# Swapping antibody residues against a Gualtarvirus LysM domain-containing protein

The target was a LysM domain-containing protein from Gualtarvirus.

Target sequence: MKILLTDVILNTTIMVESNFIISAMSTDSGTAIRYHTGDDNSATTVVAEPIHYITNACNHEFRVYYVKPGDTLSEIAQVLGVSMSHLIKSNPNIVNPDRIYPMQVLKY

Starting antibody Fv, numbered sequentially along each chain: VH: EVQLVESGGGLVQPGRSLRLSCAASGFTFSSYDMHWVRQAPGKGLEWVSGIFAKTDNTGYADSVKGRFTISRDNAKNSLYLQMNSLRAEDTALYYCAKSPYVGGTYRRDFDVWGQGTMVTVSS VL: DIQMTQSPSSVSASVGDRVTITCRATQGLFDEVAWYQQKPGKAPKLLIYAASKLQSGVPSRFSGSGSGTDFTLTISSLQPEDFATYYCQQGLFLPFTFGGGTKVEIK

Folding the sequences together gives this model.
């Protein structure tokens, strides 16, 4: 599963396969990670996301949906095979279920 | 052959400015992270600043943040350090240094160094 | 900022001796530690990167070990040309930082 992380050294978004993450540790500067880059190589960096975001991705596949133009939460719930109440519970940052935006990330 | 040649050092009074240059040759300059590292006389090494090739993001030591600006001109194969509001504690030999890029990975060690340019900040 | 504490600050040894230099970090670094040799009047020279990997052209008597917070540079059989000051450096957290140095003197 690919996860999006904010690299604080490079100041950019990076995409990392969750099963390529070797190690993670929480620090005052963010979460330090070590990950495979292929061909027996590895890299390290520091990301802005908290360690539980990363450990959850490594232990459980995160299921995420990217909101498309014209989507509604009820249509998304139907497509994903989950209840609308489950989708709202999984995304506590949604204050108004009728106000979702394209490219918004929904957990389910 | 990889070479780094620093210039622009000299004697300046506190509060004045200097601009250091580092001329690079023997490698694809734009592909590599570049750094300034300084050494006060008789003292150890201190990383001053870096510029990261992938994004051109920059980093600074706390002692120079807000006063120094690192930059690069890839067309001229040159790294710069603009040093403003100089203090006596900035007196040091300033090295230009390169980090490797190997197998798609940006390393954070310094595999090639210049000879350094001396900056003396004194009344 | 990450402090890198090197010990000893100096060591006096004979040709052929095994010399061990340690570096301790205030934060876990994985293996993002490098070791440098600096001779008087010269720029530093990279010896070891990624805690244990030998830089090209460096003699095999130099080795590095450690991970996390504790790192070691070892010279298995000290040679006359190894008279120098040695520095560790962490490359994981900005700002990057060096240890205070270890001066190796040949008796």
């Amino acid at each position: 599963m690919k996860i999006l992380l904010t690299d604080v050294i490079l100041n950019t978004t990076i995409m990392v396969e969750s099963n390529f993450i070797i190690s993670a540790m929480s620090t005052d500067s963010g979460t330090a990670i070590r990950y495979h880059t292929g061909d027996d190589n590895s890299a390290t960096t520091v990301v802005a996301e908290p360690i539980h975001y990363i450990t959850n991705a490594c232990n459980h596949e995160f299921r995420v949906y990217y909101v498309k133009p014209g989507d509604t939460l009820s249509e998304i719930a139907q497509v994903l095979g989950v209840s609308m109440s489950h989708l709202i519970k999984s995304n506590p940052n949604i204050v108004n279920p009728d106000r979702i935006y394209p490219m918004q990330v929904l957990k389910y | 052959e990889v070479q780094l040649v620093e210039s622009g050092g000299g004697l300046v009074q506190p509060g004045r400015s200097l601009r250091l240059s580092c001329a690079a040759s023997g490698f694809t300059f734009s592909s590599y992270d570049m750094h300034w590292v300084r050494q006060a006389p008789g003292k150890g090494l201190e990383w001053v600043s870096g510029i990261f090739a992938k994004t051109d993001n920059t980093g600074y030591a706390d002692s120079v943040k807000g006063r120094f600006t690192i930059s690069r001109d890839n067309a001229k194969n040159s790294l710069y350090l603009q040093m403003n509001s100089l203090r006596a504690e900035d007196t040091a030999l300033y090295y230009c240094a390169k980090s490797p890029y190997v197998g798609g990975t940006y390393r954070r060690d310094f595999d090639v160094w210049g000879q350094g340019t001396m900056v003396t900040v004194s009344s | 900022d990450i402090q890198m504490t090197q010990s000893p600050s100096s060591v006096s040894a004979s040709v052929g001796d095994r010399v061990t230099i340690t570096c301790r970090a205030t934060q876990g670094l994985f293996d993002e530690v490098a070791w440098y040799q600096q001779k008087p009047g010269k720029a530093p020279k990279l010896l070891i990167y990624a805690a244990s990997k030998l830089q090209s052209g460096v003699p095999s008597r130099f080795s590095g070990s450690g991970s996390g917070t504790d790192f070691t540079l070892t010279i298995s059989s000290l040679q006359p040309e190894d008279f120098a000051t040695y520095y560790c450096q962490q490359g994981l957290f900005l700002p990057f930082t060096f240890g205070g140095g270890t001066k190796v003197e040949i008796k």

All structures and binding outcomes here were predicted by computation, not measured.

## Round 1: light-chain leucine 92 to tyrosine

Swapping leucine 92 to tyrosine in CDR-L3 gave a large predicted loss. Leu92 had rested against the target's strand residues Thr44, Thr45 and Val46. With tyrosine, the antibody docked differently, and the ring lay against target Pro50, Ile51 and His52. The original site probably lacked room for it.

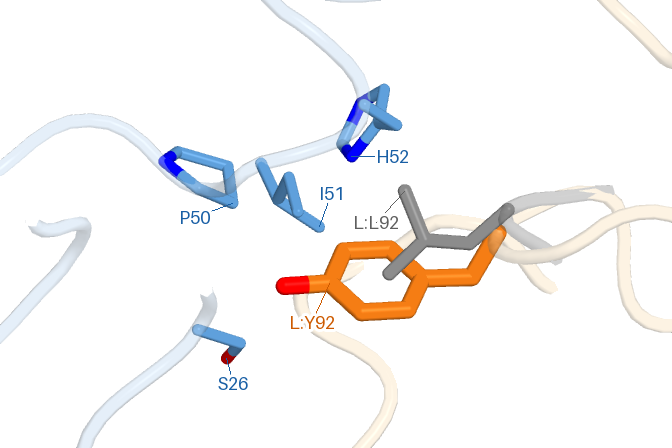
Light-chain leucine 92 to tyrosine near target Ser26, Pro50, Ile51 and His52, with the old side chain gray, the new one orange and the target blue. The close-ups each come from a single predicted structure, whose polar contacts are dashed; some don't hold up in repeat predictions, and the text doesn't count them.

## Round 2: light-chain aspartate 31 to tyrosine

Aspartate 31 to tyrosine, in CDR-L1, made essentially no difference in silico. A salt bridge with target Arg34 gave way to packing against the same arginine. Aromatic rings often sit well against arginine, so one contact may have compensated for the other. The baseline kept Asp31.

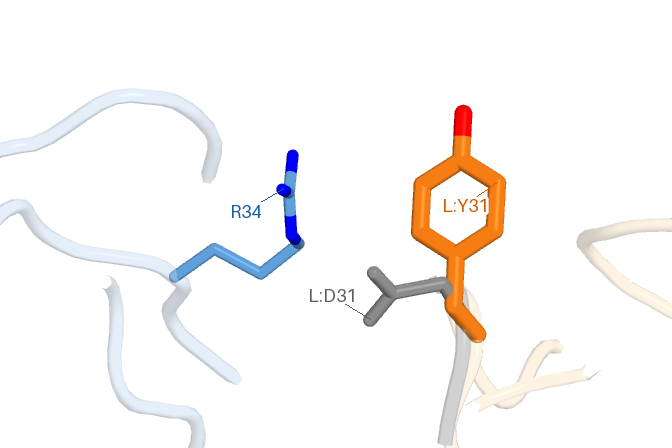
Light-chain aspartate 31 to tyrosine beside target Arg34.

## Round 3: heavy-chain arginine 108 to phenylalanine; light-chain phenylalanine 30 to asparagine and leucine 92 to isoleucine

The calculation strongly disfavored these three swaps together and could not place the antibody reliably. Heavy-chain Arg108 had touched target Ile9, while light-chain Phe30 had covered target Met25, Ala32, Ile33, Arg34 and Thr44. A small, polar asparagine would struggle to fill that patch, and isoleucine would reshape the contact with target Thr44 to Val46, but no single swap could be blamed.

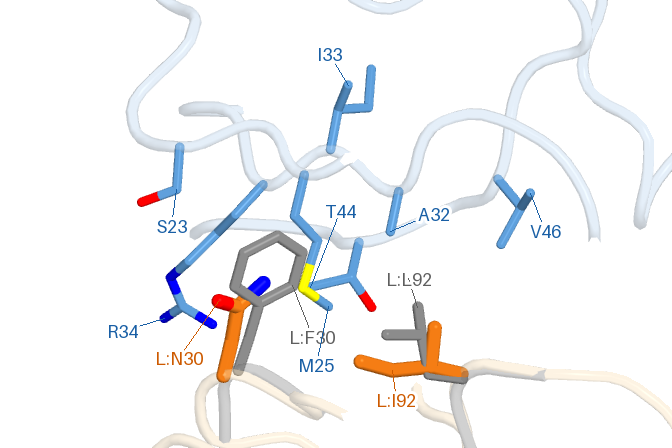
Light-chain phenylalanine 30 to asparagine and leucine 92 to isoleucine, overlaid on the baseline pose near target Met25, Arg34, Thr44 and Val46.

## Round 4: heavy-chain phenylalanine 52 to leucine and threonine 55 to aspartate; light-chain glutamate 32 to leucine

This combination underperformed by a wide margin in silico, with no dependable docking. In CDR-H2, Phe52 had lain against the target's loop residues Ile9 and Leu10, and Thr55 had hydrogen-bonded to the backbone of that leucine. Light-chain Glu32 had hydrogen-bonded to target Thr44, which a leucine side chain cannot do. Disturbing both areas at once may have been too much.

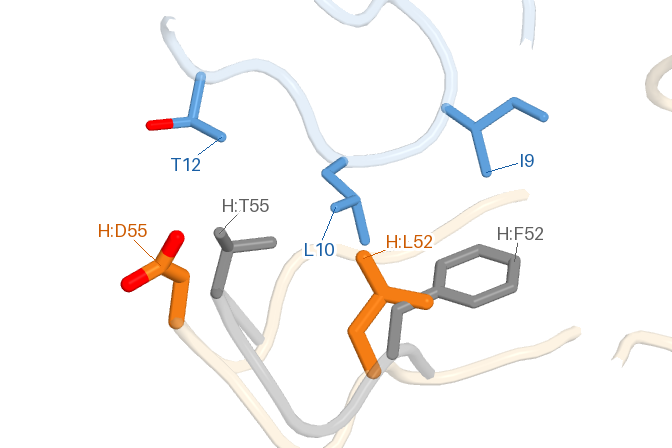
Heavy-chain phenylalanine 52 to leucine and threonine 55 to aspartate, overlaid on the baseline pose near target Ile9, Leu10 and Thr12.

## Round 5: heavy-chain lysine 54 to arginine

Lysine 54 to arginine, in CDR-H2, brought a predicted gain and became the baseline. Both residues leaned on target Leu10, so the contacts offered no clear explanation. Arginine keeps the positive charge, and its broad, flat tip may have covered the leucine better.

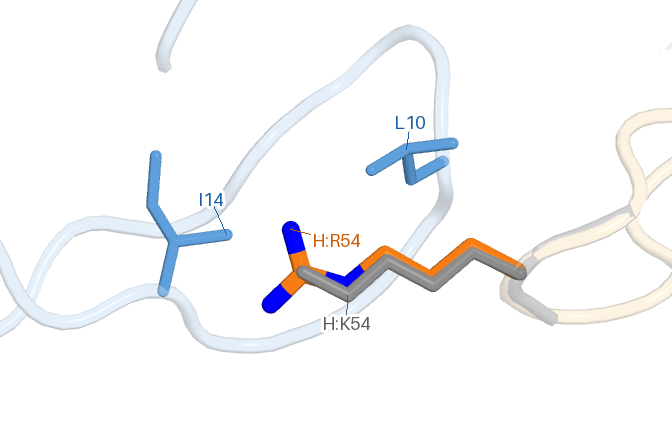
Heavy-chain lysine 54 to arginine near target Leu10 and Ile14.

## Round 6: heavy-chain asparagine 57 to lysine, threonine 105 to leucine and arginine 108 to threonine

A large predicted loss followed these swaps, and the binding pose was uncertain. In the new baseline, all three original residues had made hydrogen bonds: Asn57 to the backbone of target Ile9, Thr105 to target Thr37, and Arg108 to the backbone of target Thr44. The replacements differed in reach or polarity and probably could not reproduce that set, though their separate effects were unknown.

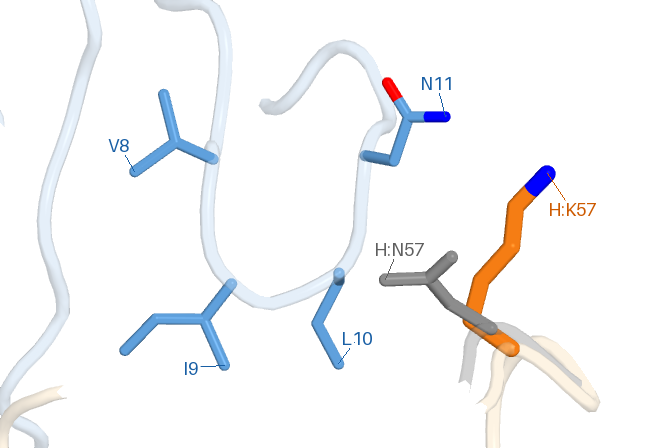
Heavy-chain asparagine 57 to lysine near target Val8, Ile9, Leu10 and Asn11.

## Round 7: heavy-chain arginine 108 to proline; light-chain phenylalanine 30 to leucine and leucine 94 to glycine

These swaps were heavily disfavored by the calculation, and the antibody moved to another pose. Heavy-chain Pro108 only grazed target Ile22 and Ser23, in place of arginine's bond to Thr44. Light-chain Leu30 met target Asn19 instead of the broad patch around Met25. Light-chain Gly94 made a backbone hydrogen bond with target Ala24, whereas leucine had touched Ile9. Shrinking all three side chains plausibly left too little to hold the original pose.

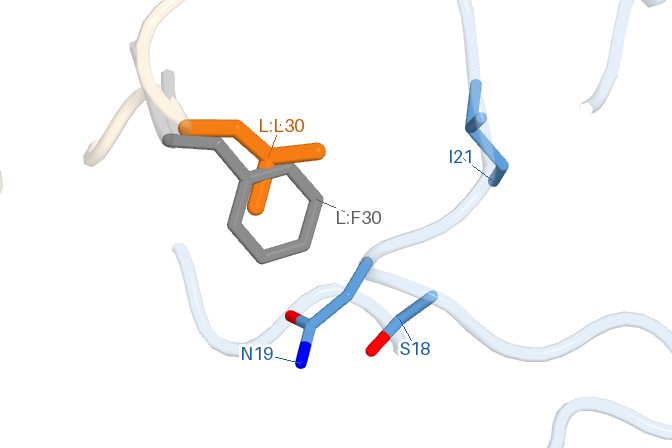
Light-chain phenylalanine 30 to leucine, superimposed near target Ser18, Asn19 and Ile21.

## Round 8: heavy-chain arginine 108 to valine

Arginine 108 to valine, alone in CDR-H3, produced a large predicted loss. The hydrogen bond to the backbone of target Thr44 disappeared, and valine found no lasting partner. Light-chain Phe30 also lost touch with target Arg34, although heavy-chain Thr105 picked up Ser42. Arginine's length and hydrogen-bond donors appeared to matter, which may partly explain rounds 3, 6 and 7.

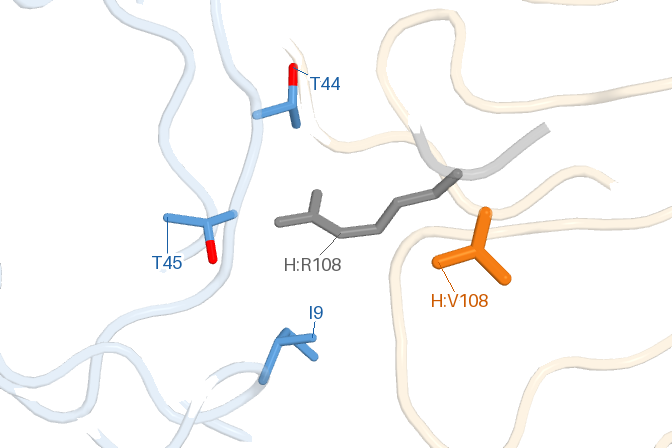
Heavy-chain arginine 108 to valine near target Ile9, Thr44 and Thr45.

## Round 9: heavy-chain glycine 103 to asparagine, threonine 105 to valine and arginine 107 to tyrosine

This CDR-H3 trio outperformed the baseline in silico, and all three swaps were carried forward. Gly103 had made a backbone hydrogen bond to target Asn41, which Asn103 merely brushed. Val105 traded threonine's bond to target Thr37 for packing against Asn41, and position 107 made no persistent contact either way. Heavy-chain Arg108, meanwhile, gained contact with target Ile9. The loop may have settled more favorably despite giving up hydrogen bonds, but the credit belonged to the group.

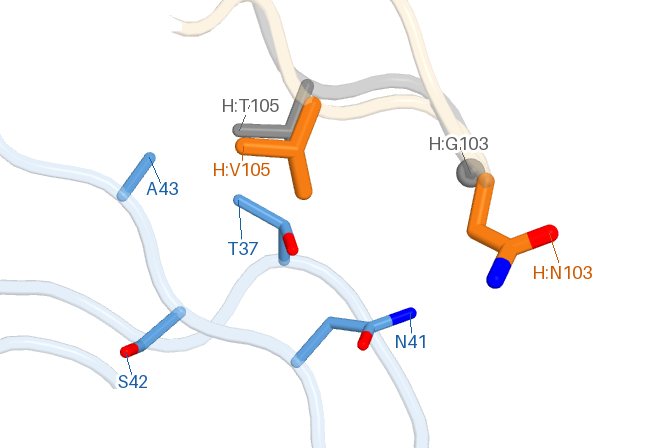
Heavy-chain threonine 105 to valine and glycine 103 to asparagine near target Thr37, Asn41, Ser42 and Ala43.

## Round 10: heavy-chain valine 102 to isoleucine

The calculation was indifferent to valine 102 to isoleucine in CDR-H3. Neither residue steadily touched the target, so the extra carbon probably had little to act on. Light-chain Phe93 gained contact with target Ala32 without evident benefit, and Val102 stayed.

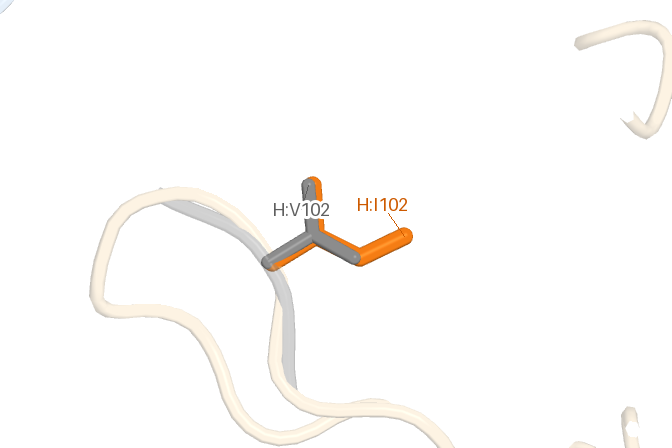
Heavy-chain valine 102 to isoleucine, with no target residue close enough to draw.

## Round 11: heavy-chain arginine 54 to proline

With arginine 54 to proline, the design underperformed badly in silico. Proline still touched target Leu10, and heavy-chain Val105 gained Thr37. However, heavy-chain Arg108 lost its packing against target Ile9 and its hydrogen bonds to both the backbone and side chain of Thr44. Proline restricts the backbone more than lysine or arginine, so it may have reshaped CDR-H2 and shifted the wider interface.

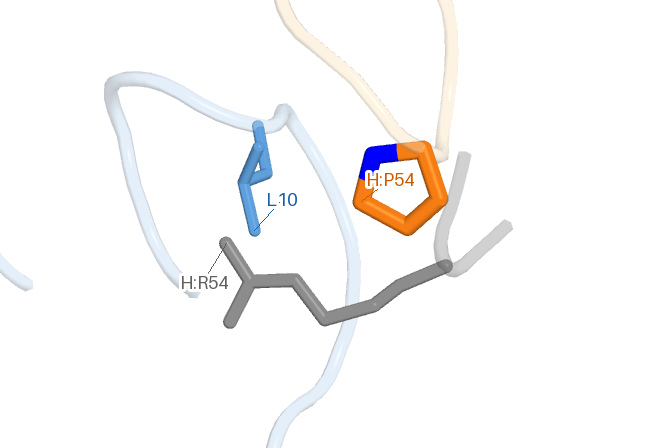
Heavy-chain arginine 54 to proline beside target Leu10.

## Round 12: light-chain glutamate 32 to arginine

Glutamate 32 to arginine, in CDR-L1, was disfavored by the calculation. Arginine still lay against target Thr44 but lacked glutamate's hydrogen bond. Heavy-chain Arg54 lost target Leu10, and heavy-chain Arg108 lost Ile9 and its bond to the Thr44 backbone, while heavy-chain Val105 gained Ala43. Reversing the charge so near Arg108 may have pushed that residue out of place.

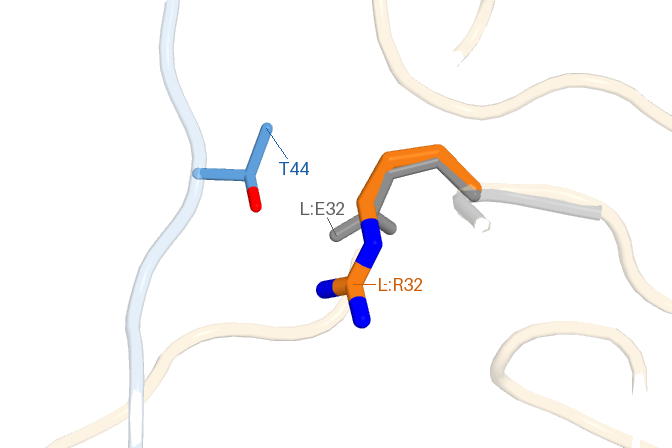
Light-chain glutamate 32 to arginine beside target Thr44.

## Round 13: heavy-chain asparagine 57 to aspartate

The predicted loss from asparagine 57 to aspartate was large. Asn57 had hydrogen-bonded to the backbone of target Ile9 and nestled against Leu10 and Asn11. Aspartate engaged only Asn11, through packing and a new hydrogen bond. The two side chains are nearly the same shape, but aspartate lacks the amide donor that the target backbone probably required.

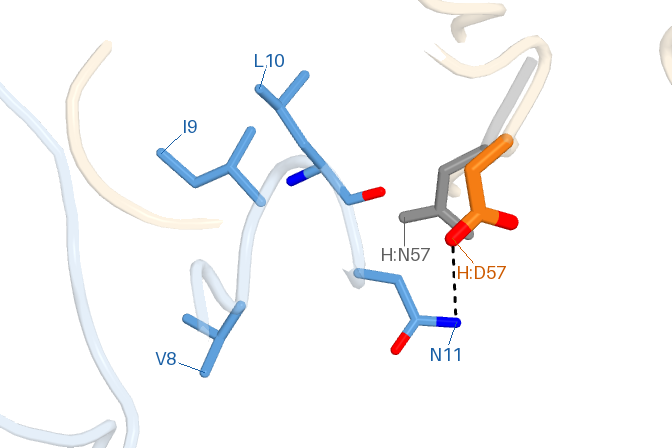
Heavy-chain asparagine 57 to aspartate near target Val8, Ile9, Leu10 and Asn11.

## Round 14: heavy-chain tyrosine 101 to valine

Tyrosine 101 to valine, in CDR-H3, was favored by the calculation and joined the baseline. Neither side chain held a stable contact with the target, though heavy-chain Val105 now packed against target Ala43. The benefit was presumably indirect, perhaps because a smaller residue let the loop sit differently.

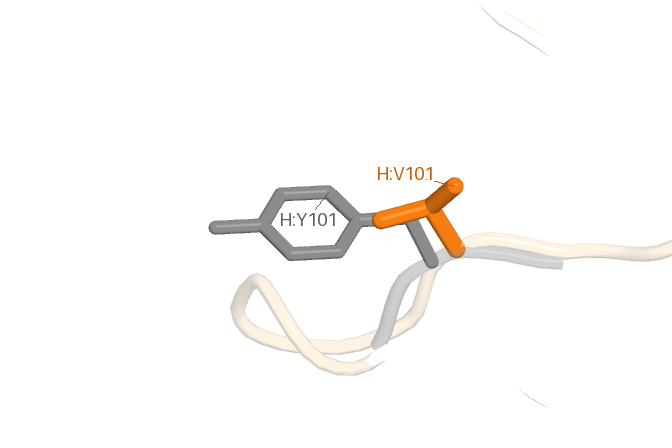
Heavy-chain tyrosine 101 to valine, with no target residue near enough to show.

## Round 15: heavy-chain phenylalanine 52 to leucine; light-chain glutamine 27 to arginine and phenylalanine 93 to tryptophan

Together these swaps caused a large predicted loss and left the docking unresolved. Heavy-chain Phe52 had touched target Ile9, light-chain Gln27 had touched target Thr27, and light-chain Phe93 had fitted against target Thr27, Ser29 and Val46. The two larger light-chain residues may have crowded that target loop. Leucine at heavy-chain 52 had also featured in round 4, but was never tested alone.

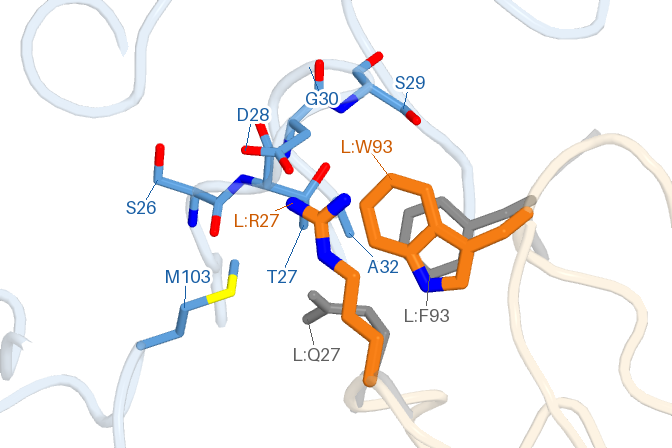
Light-chain phenylalanine 93 to tryptophan and glutamine 27 to arginine, overlaid on the baseline pose near target Thr27, Asp28, Ser29 and Ala32.

## Round 16: heavy-chain threonine 55 to isoleucine

Threonine 55 to isoleucine underperformed severely in silico. Threonine had hydrogen-bonded to the backbone of target Leu10 and packed against Leu10 and Thr12, whereas isoleucine retained only Thr12. Both branch close to the backbone, so the missing hydroxyl and added bulk were the likely causes.

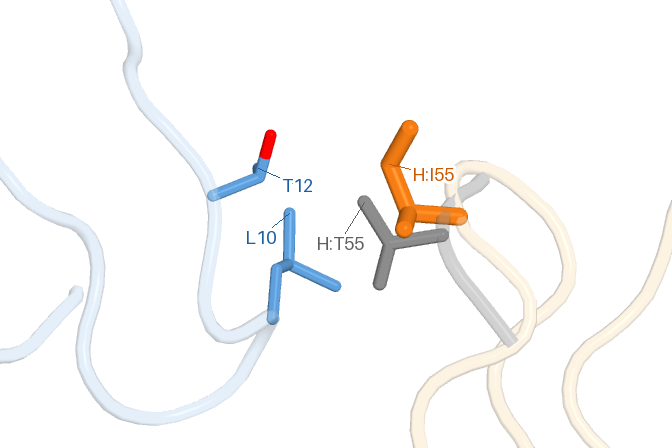
Heavy-chain threonine 55 to isoleucine near target Leu10 and Thr12.

## The resulting design

The best design was the baseline from round 14, which far outperformed the start in silico and had a confidently predicted interface. It carried five heavy-chain swaps: lysine 54 to arginine, tyrosine 101 to valine, glycine 103 to asparagine, threonine 105 to valine and arginine 107 to tyrosine.

Final sequence: VH: EVQLVESGGGLVQPGRSLRLSCAASGFTFSSYDMHWVRQAPGKGLEWVSGIFARTDNTGYADSVKGRFTISRDNAKNSLYLQMNSLRAEDTALYYCAKSPVVNGVYYRDFDVWGQGTMVTVSS VL: DIQMTQSPSSVSASVGDRVTITCRATQGLFDEVAWYQQKPGKAPKLLIYAASKLQSGVPSRFSGSGSGTDFTLTISSLQPEDFATYYCQQGLFLPFTFGGGTKVEIK

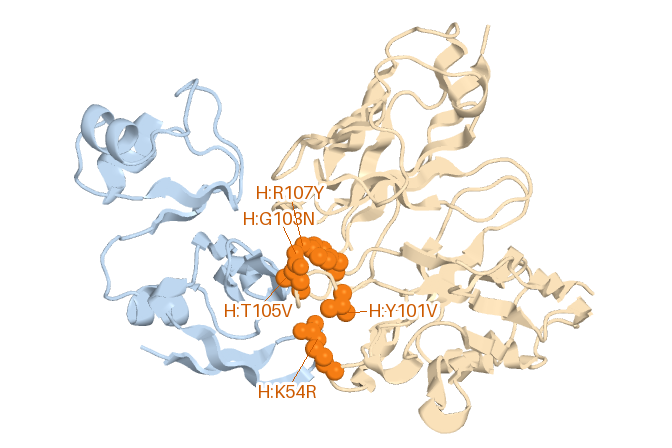
The whole final complex, with the target pale blue, the antibody pale orange and the changed side chains as orange spheres.

## What this target wants from a binder

Along target Ile9 to Thr12, the predictions favored small polar side chains able to bond to the backbone: heavy-chain Thr55 and Asn57. Beside them, heavy-chain Phe52 and light-chain Leu94 covered Ile9, and arginine was preferred at heavy-chain 54 against Leu10.

At target Thr44, they favored a long donor, heavy-chain Arg108, alongside an acidic acceptor, light-chain Glu32. Light-chain Phe30, Leu92 and Phe93 supplied hydrophobic packing across target Met25, Ala32 to Arg34 and Thr44 to Val46, although the two phenylalanines were changed only in combinations. Facing target Arg34, light-chain 31 accepted aspartate or tyrosine.

The calculations argued against removing the donors at heavy-chain 55, 57 or 108, and against proline at heavy-chain 54, a positive charge at light-chain 32 or a bulky ring at light-chain 92. They favored keeping those anchors while adjusting nearby CDR-H3 residues, including ones with little or no direct contact with the target.